The binder covers a face of the ThiamineS protein from Pseudomonadota that runs from a short, arginine-bearing helix, across exposed hydrophobic side chains on the β-sheet, and out along the C-terminal tail with its two glycines. The binder is a nanobody, and both chains are numbered sequentially rather than by an antibody scheme.

Target: MPRLTIAPNLRRHVDCPPLQLDGGTVGEVLRAAWQHSPRLQGYVLDEQGAVRQHVMVFVNGQRIHDRLGLSDAVAPADEVQIFQALTGG

Starting nanobody: QVQLVESGGGLVQAGGSLRLSCAASGIVDSIFNMGWYRQAPGKERELVAGIIIIPGFPYYADSVKGRFTISRDNAKNTVYLQMNSLKPEDTAVYYCAAETWTDEDVRYWGQGTQVTVSS

A model of the two together, with the target as the first chain:
Amino acid sequence: MPRLTIAPNLRRHVDCPPLQLDGGTVGEVLRAAWQHSPRLQGYVLDEQGAVRQHVMVFVNGQRIHDRLGLSDAVAPADEVQIFQALTGG
Amino acid sequence: QVQLVESGGGLVQAGGSLRLSCAASGIVDSIFNMGWYRQAPGKERELVAGIIIIPGFPYYADSVKGRFTISRDNAKNTVYLQMNSLKPEDTAVYYCAAETWTDEDVRYWGQGTQVTVSS
């Protein structure tokens, strides 16, 4: 099962421990994550359903290509990571 | 705790280059995000560039894309900012910043290094 991890600067807003989730695409894995931590969706996706500009999603260290459709493939041994860029000042 | 020390600032003519360094010390194994901010007189501090340490992914403000490059040396716990094609509007105090896995509410800052670009 793919593993999902969330960087600390997102976890301070939403309690989301490392999870093992079903899914063959980024979208499927993230939809399973929303069931566990519903508030996480708003911090990761905008109102159009795309990954927010300051949020980065990786599959095994590779940034995803499809930020709107979330169609990037995820294998059962893969790690999905969500980070937030430095912001503010 | 993490300490950050910047170096490499100075005076340079427009079109020139500078390379800034930020050496991290202390409990550095937990750093996941490092980067550079700048603050010009009378302006708010703004992000310039950052890097997610693992997997080593750089990101940039639009105003510096194509001109600035952020990189790191894992062995020295040092992050660099190569600044090319400098413009007078790049004049600012440049600050190094870092965030760690272990100190979720804390962003660490260096003391800053002055970059002055003359026309």

All the structures here are computed, and every change in binding is a prediction rather than a measurement. Each variant is compared with the template, the highest-scoring design up to that point.

## Variant 1: F57I

The binder's Phe57, in CDR2, lies against the target's Met56, Phe58 and Arg63. With isoleucine there, the variant scores below the template. It cannot be placed on the target with confidence, so the explanation is tentative: a branched aliphatic side chain may cover this patch less well than a flat ring.

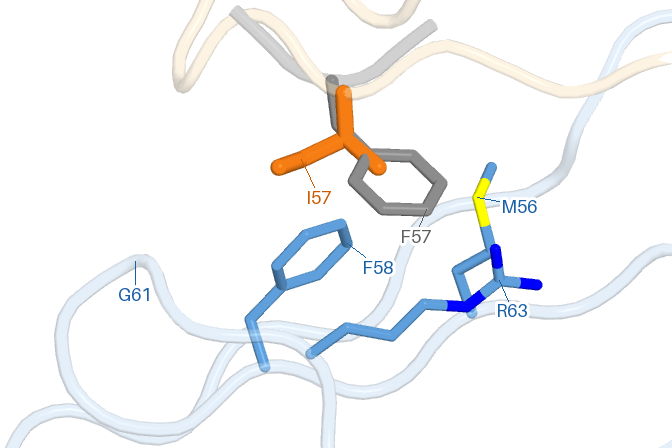
F57I beside the target's Met56, Phe58, Gly61 and Arg63, with the old side chain gray, the new one orange and target residues blue. Throughout, dashed lines are the polar contacts of just the one model drawn; the text counts only contacts that most of the models share.

## Variant 2: F32Y

In CDR1, Phe32 rests against the target's Ala7, Pro8, Asn9 and Phe83. Predicted affinity rises with tyrosine, and this becomes the template. The ring keeps its hydrophobic partners, while the residue now hydrogen-bonds to both the backbone and side chain of Asn9. The binder's Glu99 and Glu104 also gain polar contacts with the target's Arg12. Tyrosine probably suits a site where a hydrophobic patch meets a polar rim.

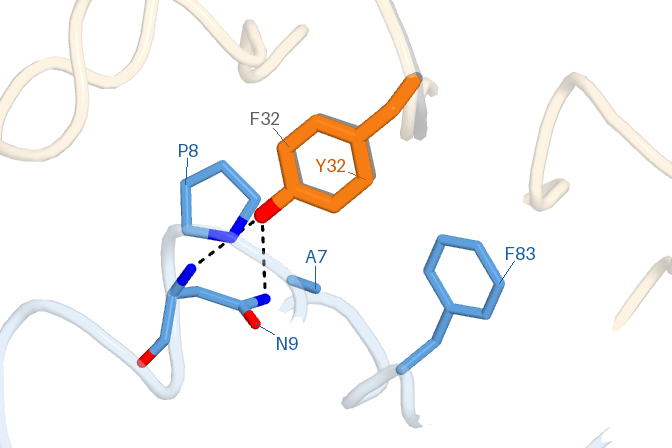
F32Y with the target's Ala7, Pro8, Asn9 and Phe83.

## Variant 3: N33D, G35E, A97P

The binder's Asn33 hydrogen-bonds to the backbone of the target's Gln84 and touches Leu86, which Gly35 and Ala97 only graze. Predicted affinity falls sharply, and no reliable complex emerges. Two acids near a leucine could be costly, as could a proline in a strand, but their effects cannot be separated.

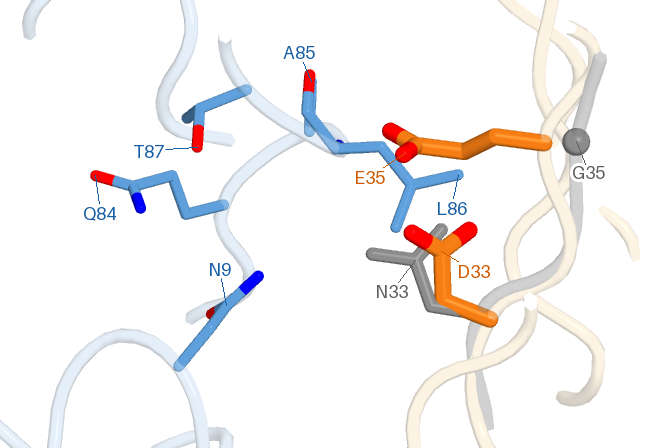
N33D and G35E, laid onto the template's pose, near the target's Asn9 and Gln84 through Thr87.

## Variant 4: Y32Q, G35Y, E104A

These substitutions remove Tyr32 from the target's Pro8 and Phe83, enlarge Gly35 beside Leu86, and take away Glu104, which forms a salt bridge with Arg11. The result is a much poorer predicted binder. Its position on the target is uncertain, and lost contacts and crowding are both plausible causes.

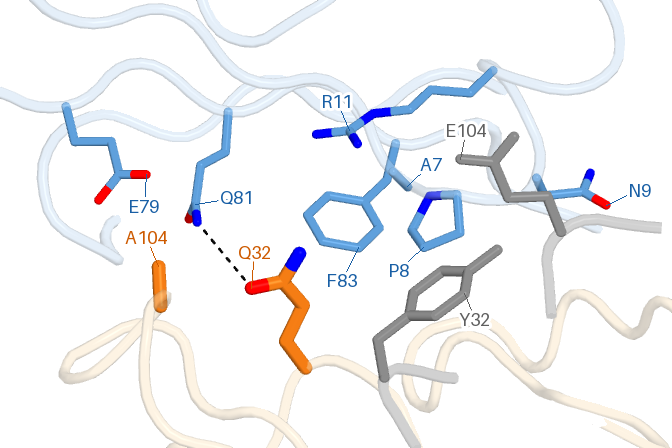
Y32Q and E104A with target residues including Pro8, Asn9, Arg11 and Phe83.

## Variant 5: Y59V

Tyr59 in CDR2 touches the target's Met56 and Ala85 and hydrogen-bonds to the backbone of Leu86. Valine scores far below the template. It retains only the Ala85 contact, apparently being too short to reach Met56 and having no side-chain group for the hydrogen bond.

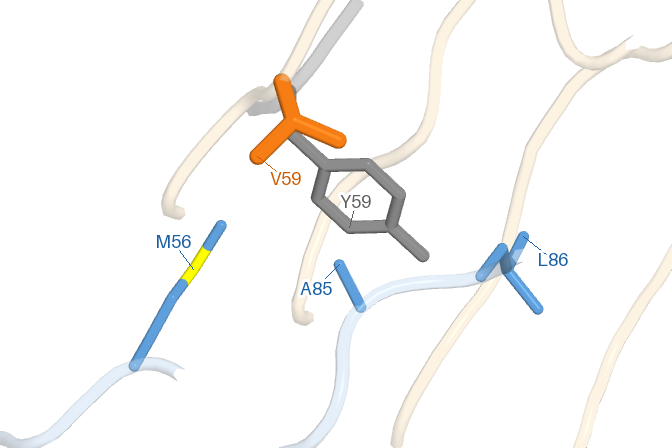
Y59V with the target's Met56, Ala85 and Leu86.

## Variant 6: N33Y, F57E, W101L

Here all three CDRs change: Asn33 at the target's Gln84 and Leu86, Phe57 at Met56, Phe58 and Arg63, and Trp101 at Thr5, Ala7, Pro8 and Phe83. Predicted affinity falls a long way. The modelled complex is unreliable, though losing two aromatic contacts while enlarging a small polar residue offers several ways to disturb it.

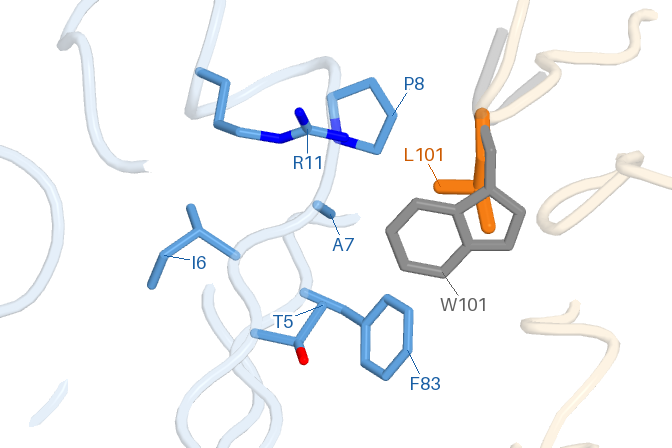
W101L, laid onto the template's pose, with target residues including Thr5, Ala7, Pro8 and Phe83.

## Variant 7: Y59N

Asparagine now replaces the tyrosine that spans the target's Met56, Ala85 and Leu86. This is a far poorer predicted binder than the template. Asn59 keeps the hydrogen bond to the Leu86 backbone but loses both nonpolar contacts, and the binder's Arg107 loses its bond to the target's Thr87. Taken with valine, this suggests that neither a small hydrophobe nor a hydrogen bond alone can stand in for tyrosine.

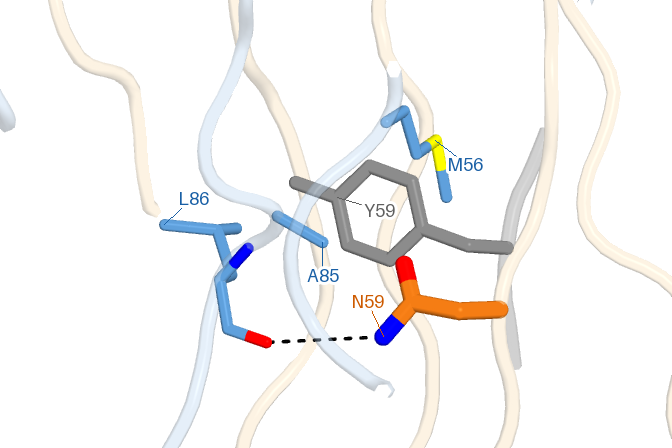
Y59N with the target's Met56, Ala85 and Leu86.

## Variant 8: D105R

Asp105 in CDR3 only brushes the target's Arg12. Reversing its charge leaves predicted affinity essentially unchanged, and the template is kept. Arg105 finds no lasting partner, so this peripheral position seems to contribute little here.

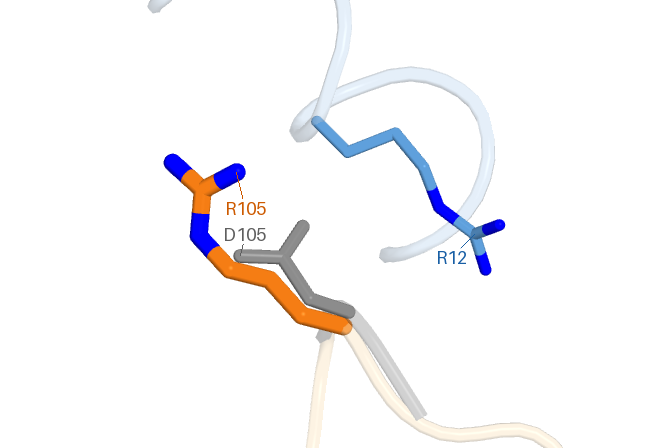
D105R near the target's Arg12.

## Variant 9: Y32L, E104D, D105E

All three positions face the target's helix: Tyr32 at Pro8 and Asn9, Glu104 at Pro8, Arg11 and Arg12, and Asp105 loosely at Arg12. The variant scores well below the template. Leu32 touches only Asn9, Asp104 no longer pairs with Arg11, and Glu105 makes no consistent contact. The binder's Glu99 also loses Asn9 and Arg12. Preserving charge and hydrophobicity appears insufficient when reach and shape change.

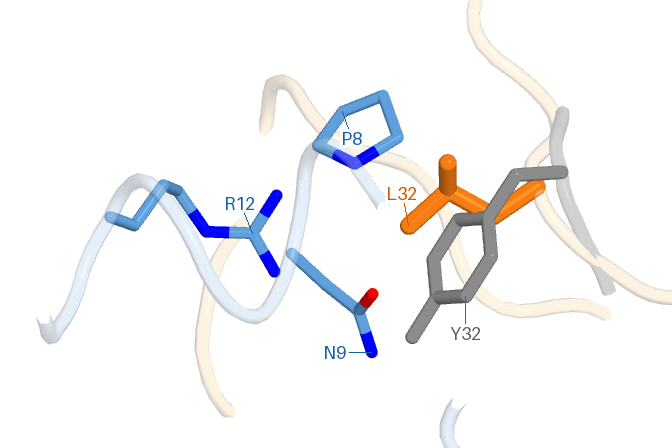
Y32L, with the old binder laid onto the new pose, beside the target's Pro8, Asn9 and Arg12.

## Variant 10: Y32V, I54G, F57E

This set replaces the rings of Tyr32, at the target's Pro8 and Phe83, and Phe57, at Met56, Phe58 and Arg63, along with Ile54, which skims Phe83. There is a large fall in predicted affinity. Glu57 gains a salt bridge with Arg63 but leaves Met56, Val32 hardly reaches Pro8, and Gly54 has no stable contact. The binder's Trp101 also loses Ala7 and Phe83. The new ion pair presumably cannot repay so much lost packing.

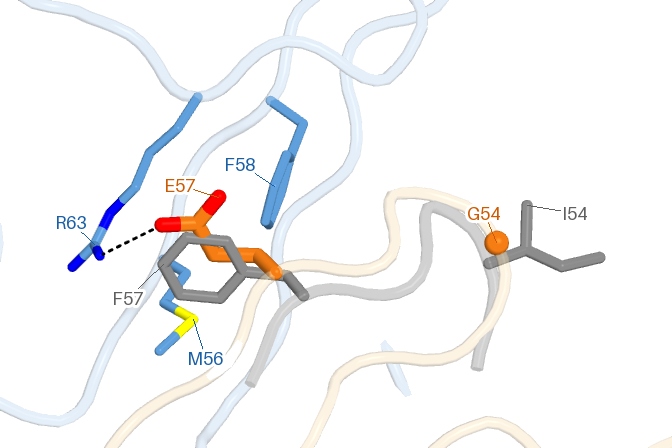
F57E and I54G with the target's Met56, Phe58 and Arg63.

## Variant 11: Y32S, P55F, Y59W

Pro55 in CDR2 meets the target's Phe58 and Gly61. It changes along with Tyr32, at Pro8, Asn9 and Phe83, and Tyr59, at Met56, Ala85 and Leu86. The combination is a much poorer predicted binder. With no trustworthy pose, the loss cannot be assigned to any one substitution.

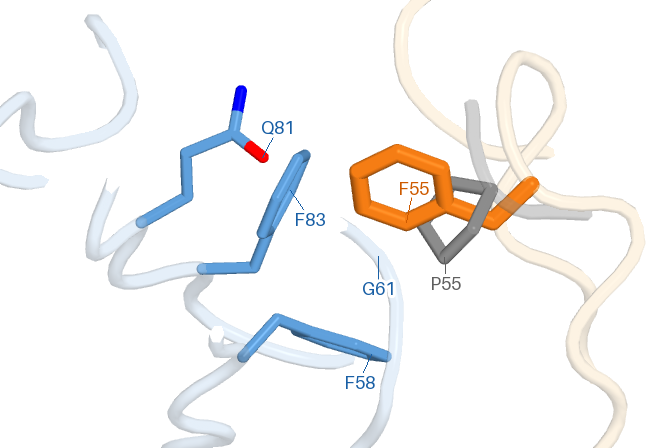
P55F with the target's Phe58, Gly61, Gln81 and Phe83.

## Variant 12: Y59R, W101Y, D105N

The substitutions affect Tyr59 beside the target's Met56 and Leu86, Trp101 over Pro8 and Phe83, and Asp105 on the fringe near Arg12. Together they score far below the template, and the binder has no well-defined placement. Since position 105 tolerates arginine, suspicion falls mainly on the two aromatic replacements.

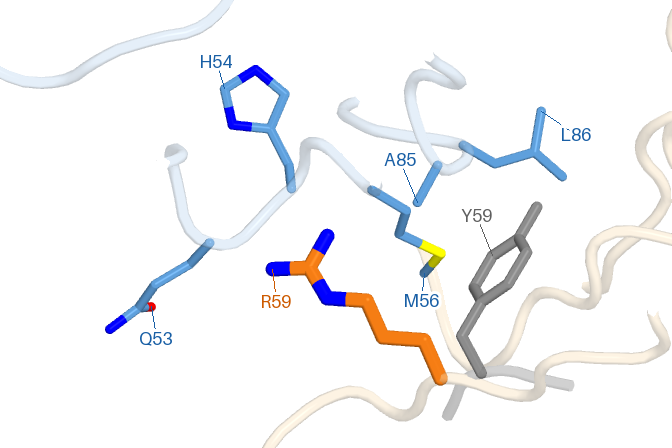
Y59R with the target's Gln53, His54, Met56, Ala85 and Leu86.

## Variant 13: E104Y

Glu104 touches the target's Pro8, pairs with Arg11 and makes a backbone hydrogen bond to Arg12. With tyrosine, predicted affinity falls. The ring lies against all three residues, but both polar interactions are gone, suggesting that this basic helix is better met by a carboxylate than by bulk.

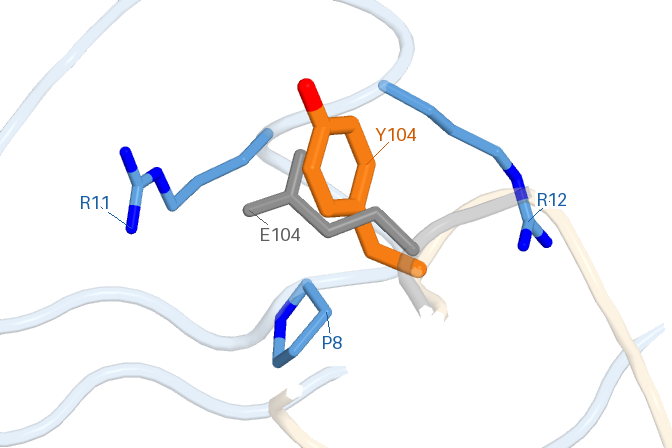
E104Y with the target's Pro8, Arg11 and Arg12.

## Variant 14: P55F

Pro55, against the target's Phe58 and Gly61, is now changed on its own. The variant scores above the template and replaces it. Phe55 keeps both contacts and extends to Gln81 and Phe83, probably covering sheet surface that proline leaves exposed. The binder's Arg107 also no longer sits close to the like charge of the target's Arg12. The loss in variant 11 therefore likely comes from the other substitutions or from the combination.

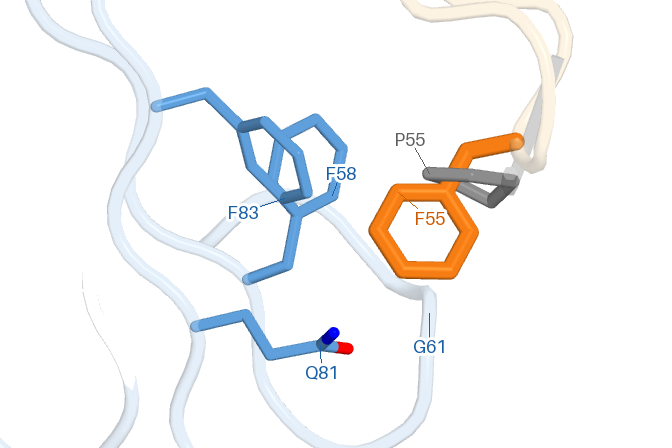
P55F alone, with the target's Phe58, Gly61, Gln81 and Phe83.

## Variant 15: M34E, T100V, R107L

Met34 and Thr100 make only glancing contact with the target's Leu86 and Pro8, respectively, while Arg107 hydrogen-bonds to the backbone of Thr87. This is a better predicted binder, and all three substitutions pass into the template. Glu34 and Val100 remain marginal contacts, and Leu107 settles against the target's Gly88. The binder's Tyr37 trades its backbone hydrogen bond at Thr87 for bonds at Leu86 and Gly88, and its Asp62 gains one to Gln53, although Tyr32 loses its bond to the Asn9 side chain. A better-seated tail may explain the gain, but no single substitution can be credited.

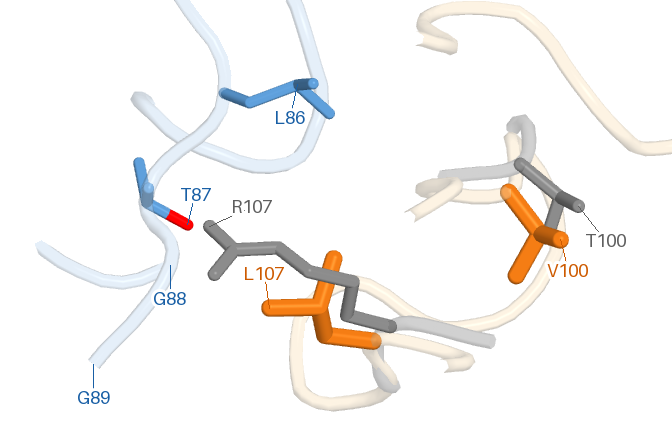
R107L and T100V, with the target's Leu86, Thr87, Gly88 and Gly89.

## Variant 16: N33G

This removes the side chain of Asn33, the residue that bonds to the target's Gln84 backbone and touches Leu86. Predicted affinity falls steeply. Gly33 holds no persistent contact, and the binder's Glu99 and Asp62 lose hydrogen bonds to the target's Thr87 and Gln53. Asparagine probably helps hold the start of the tail in place.

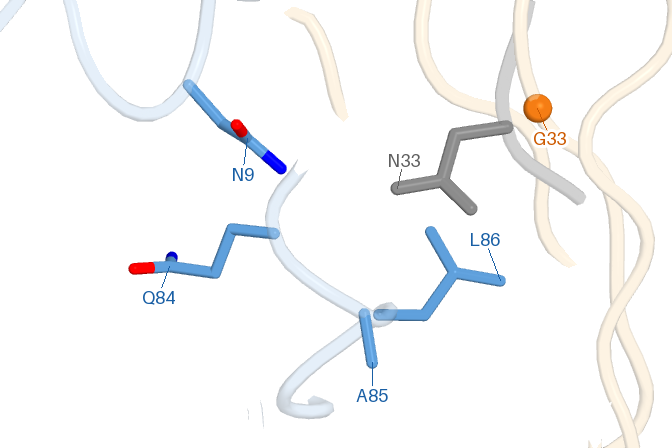
N33G with the target's Asn9, Gln84, Ala85 and Leu86.

## Variant 17: Y32L, W101Q, E104I

Tyr32 and Trp101 both cover the target's Pro8 and Phe83, and Glu104 pairs with Arg11. Replacing them gives a variant that scores far below the template. Leu32 keeps Pro8 and Phe83 but loses Ala7 and Asn9, Gln101 keeps only Pro8, and Ile104 stays beside Pro8 and Arg12 without the salt bridge. The loss probably reflects a general thinning of contacts around the helix.

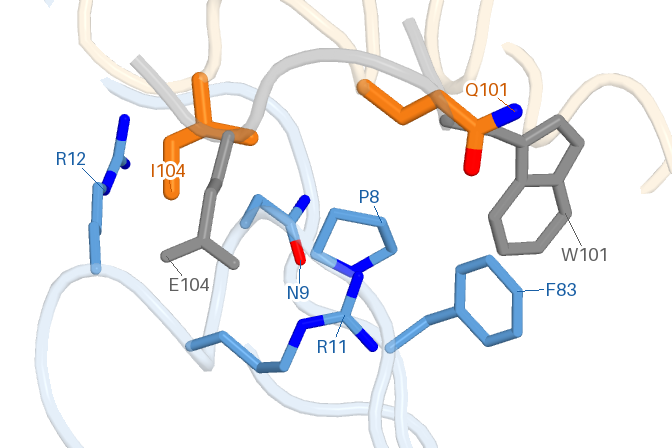
E104I and W101Q with the target's Pro8, Asn9, Arg11, Arg12 and Phe83.

## Variant 18: N33Q, F57H, L107R

Asn33 meets the target's Gln84 and Leu86, Phe57 covers Met56, Phe58 and Arg63, and Leu107 lies against Gly88. The variant is a poorer predicted binder, so the template stands. Gln33 preserves asparagine's contacts, while His57 hydrogen-bonds to Arg63 but loses Met56. Arg107 and the binder's Tyr37 return to bonding with the Thr87 backbone. Either the lost methionine contact or the rearrangement at the tail could be responsible.

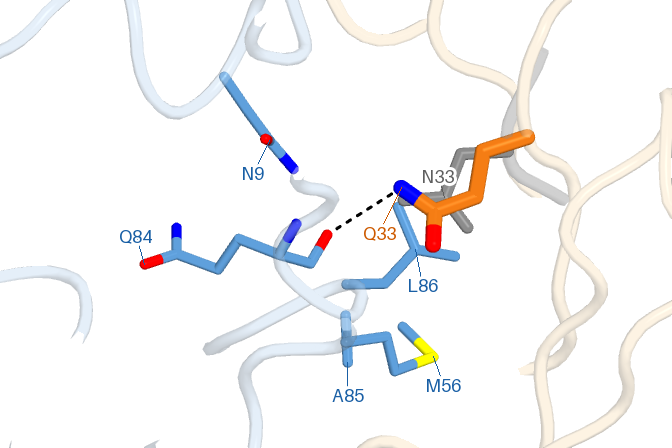
N33Q with the target's Asn9, Met56, Gln84, Ala85 and Leu86.

## What the target wants

The best design is variant 15, carrying F32Y, M34E, P55F, T100V and R107L. It scores far above the starting nanobody, and its interface is predicted with confidence.

Final nanobody: QVQLVESGGGLVQAGGSLRLSCAASGIVDSIYNEGWYRQAPGKERELVAGIIIIFGFPYYADSVKGRFTISRDNAKNTVYLQMNSLKPEDTAVYYCAAEVWTDEDVLYWGQGTQVTVSS

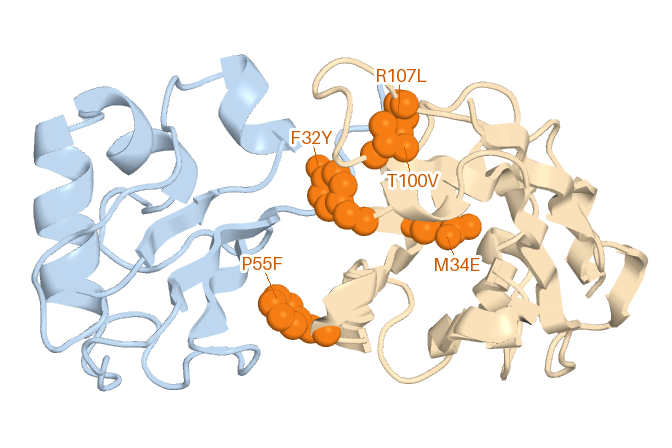
The final complex, with the target pale blue, the binder pale orange and the side chains that differ from the start as orange spheres.

The predictions favor aromatic coverage of the target's exposed hydrophobic surface. On the binder, that means tyrosine at 32 to meet Pro8 and Phe83 while bonding to Asn9, and phenylalanines at 55 and 57 over Phe58 and its neighbors. Trp101 completes the cover of Pro8 and Phe83, although it is never varied alone.

Along the target's tail, the predictions favor side chains that both pack and hydrogen-bond to backbone, as the binder's Asn33, Tyr59 and Tyr37 do around Leu86. Leucine fits at 107, though its benefit is seen only in combination. At the basic helix, glutamate at 104 is preferred for its salt bridge to the target's Arg11, whereas position 105 appears tolerant.

The changes to avoid, on these predictions, are shrinking the binder's aromatic residues, stripping the side chain from position 33, and removing the charge at 104. New polar contacts with the target's Arg63 do not rescue variants that give up Met56, and large side chains at the binder's Gly35 appear only in variants that score much lower.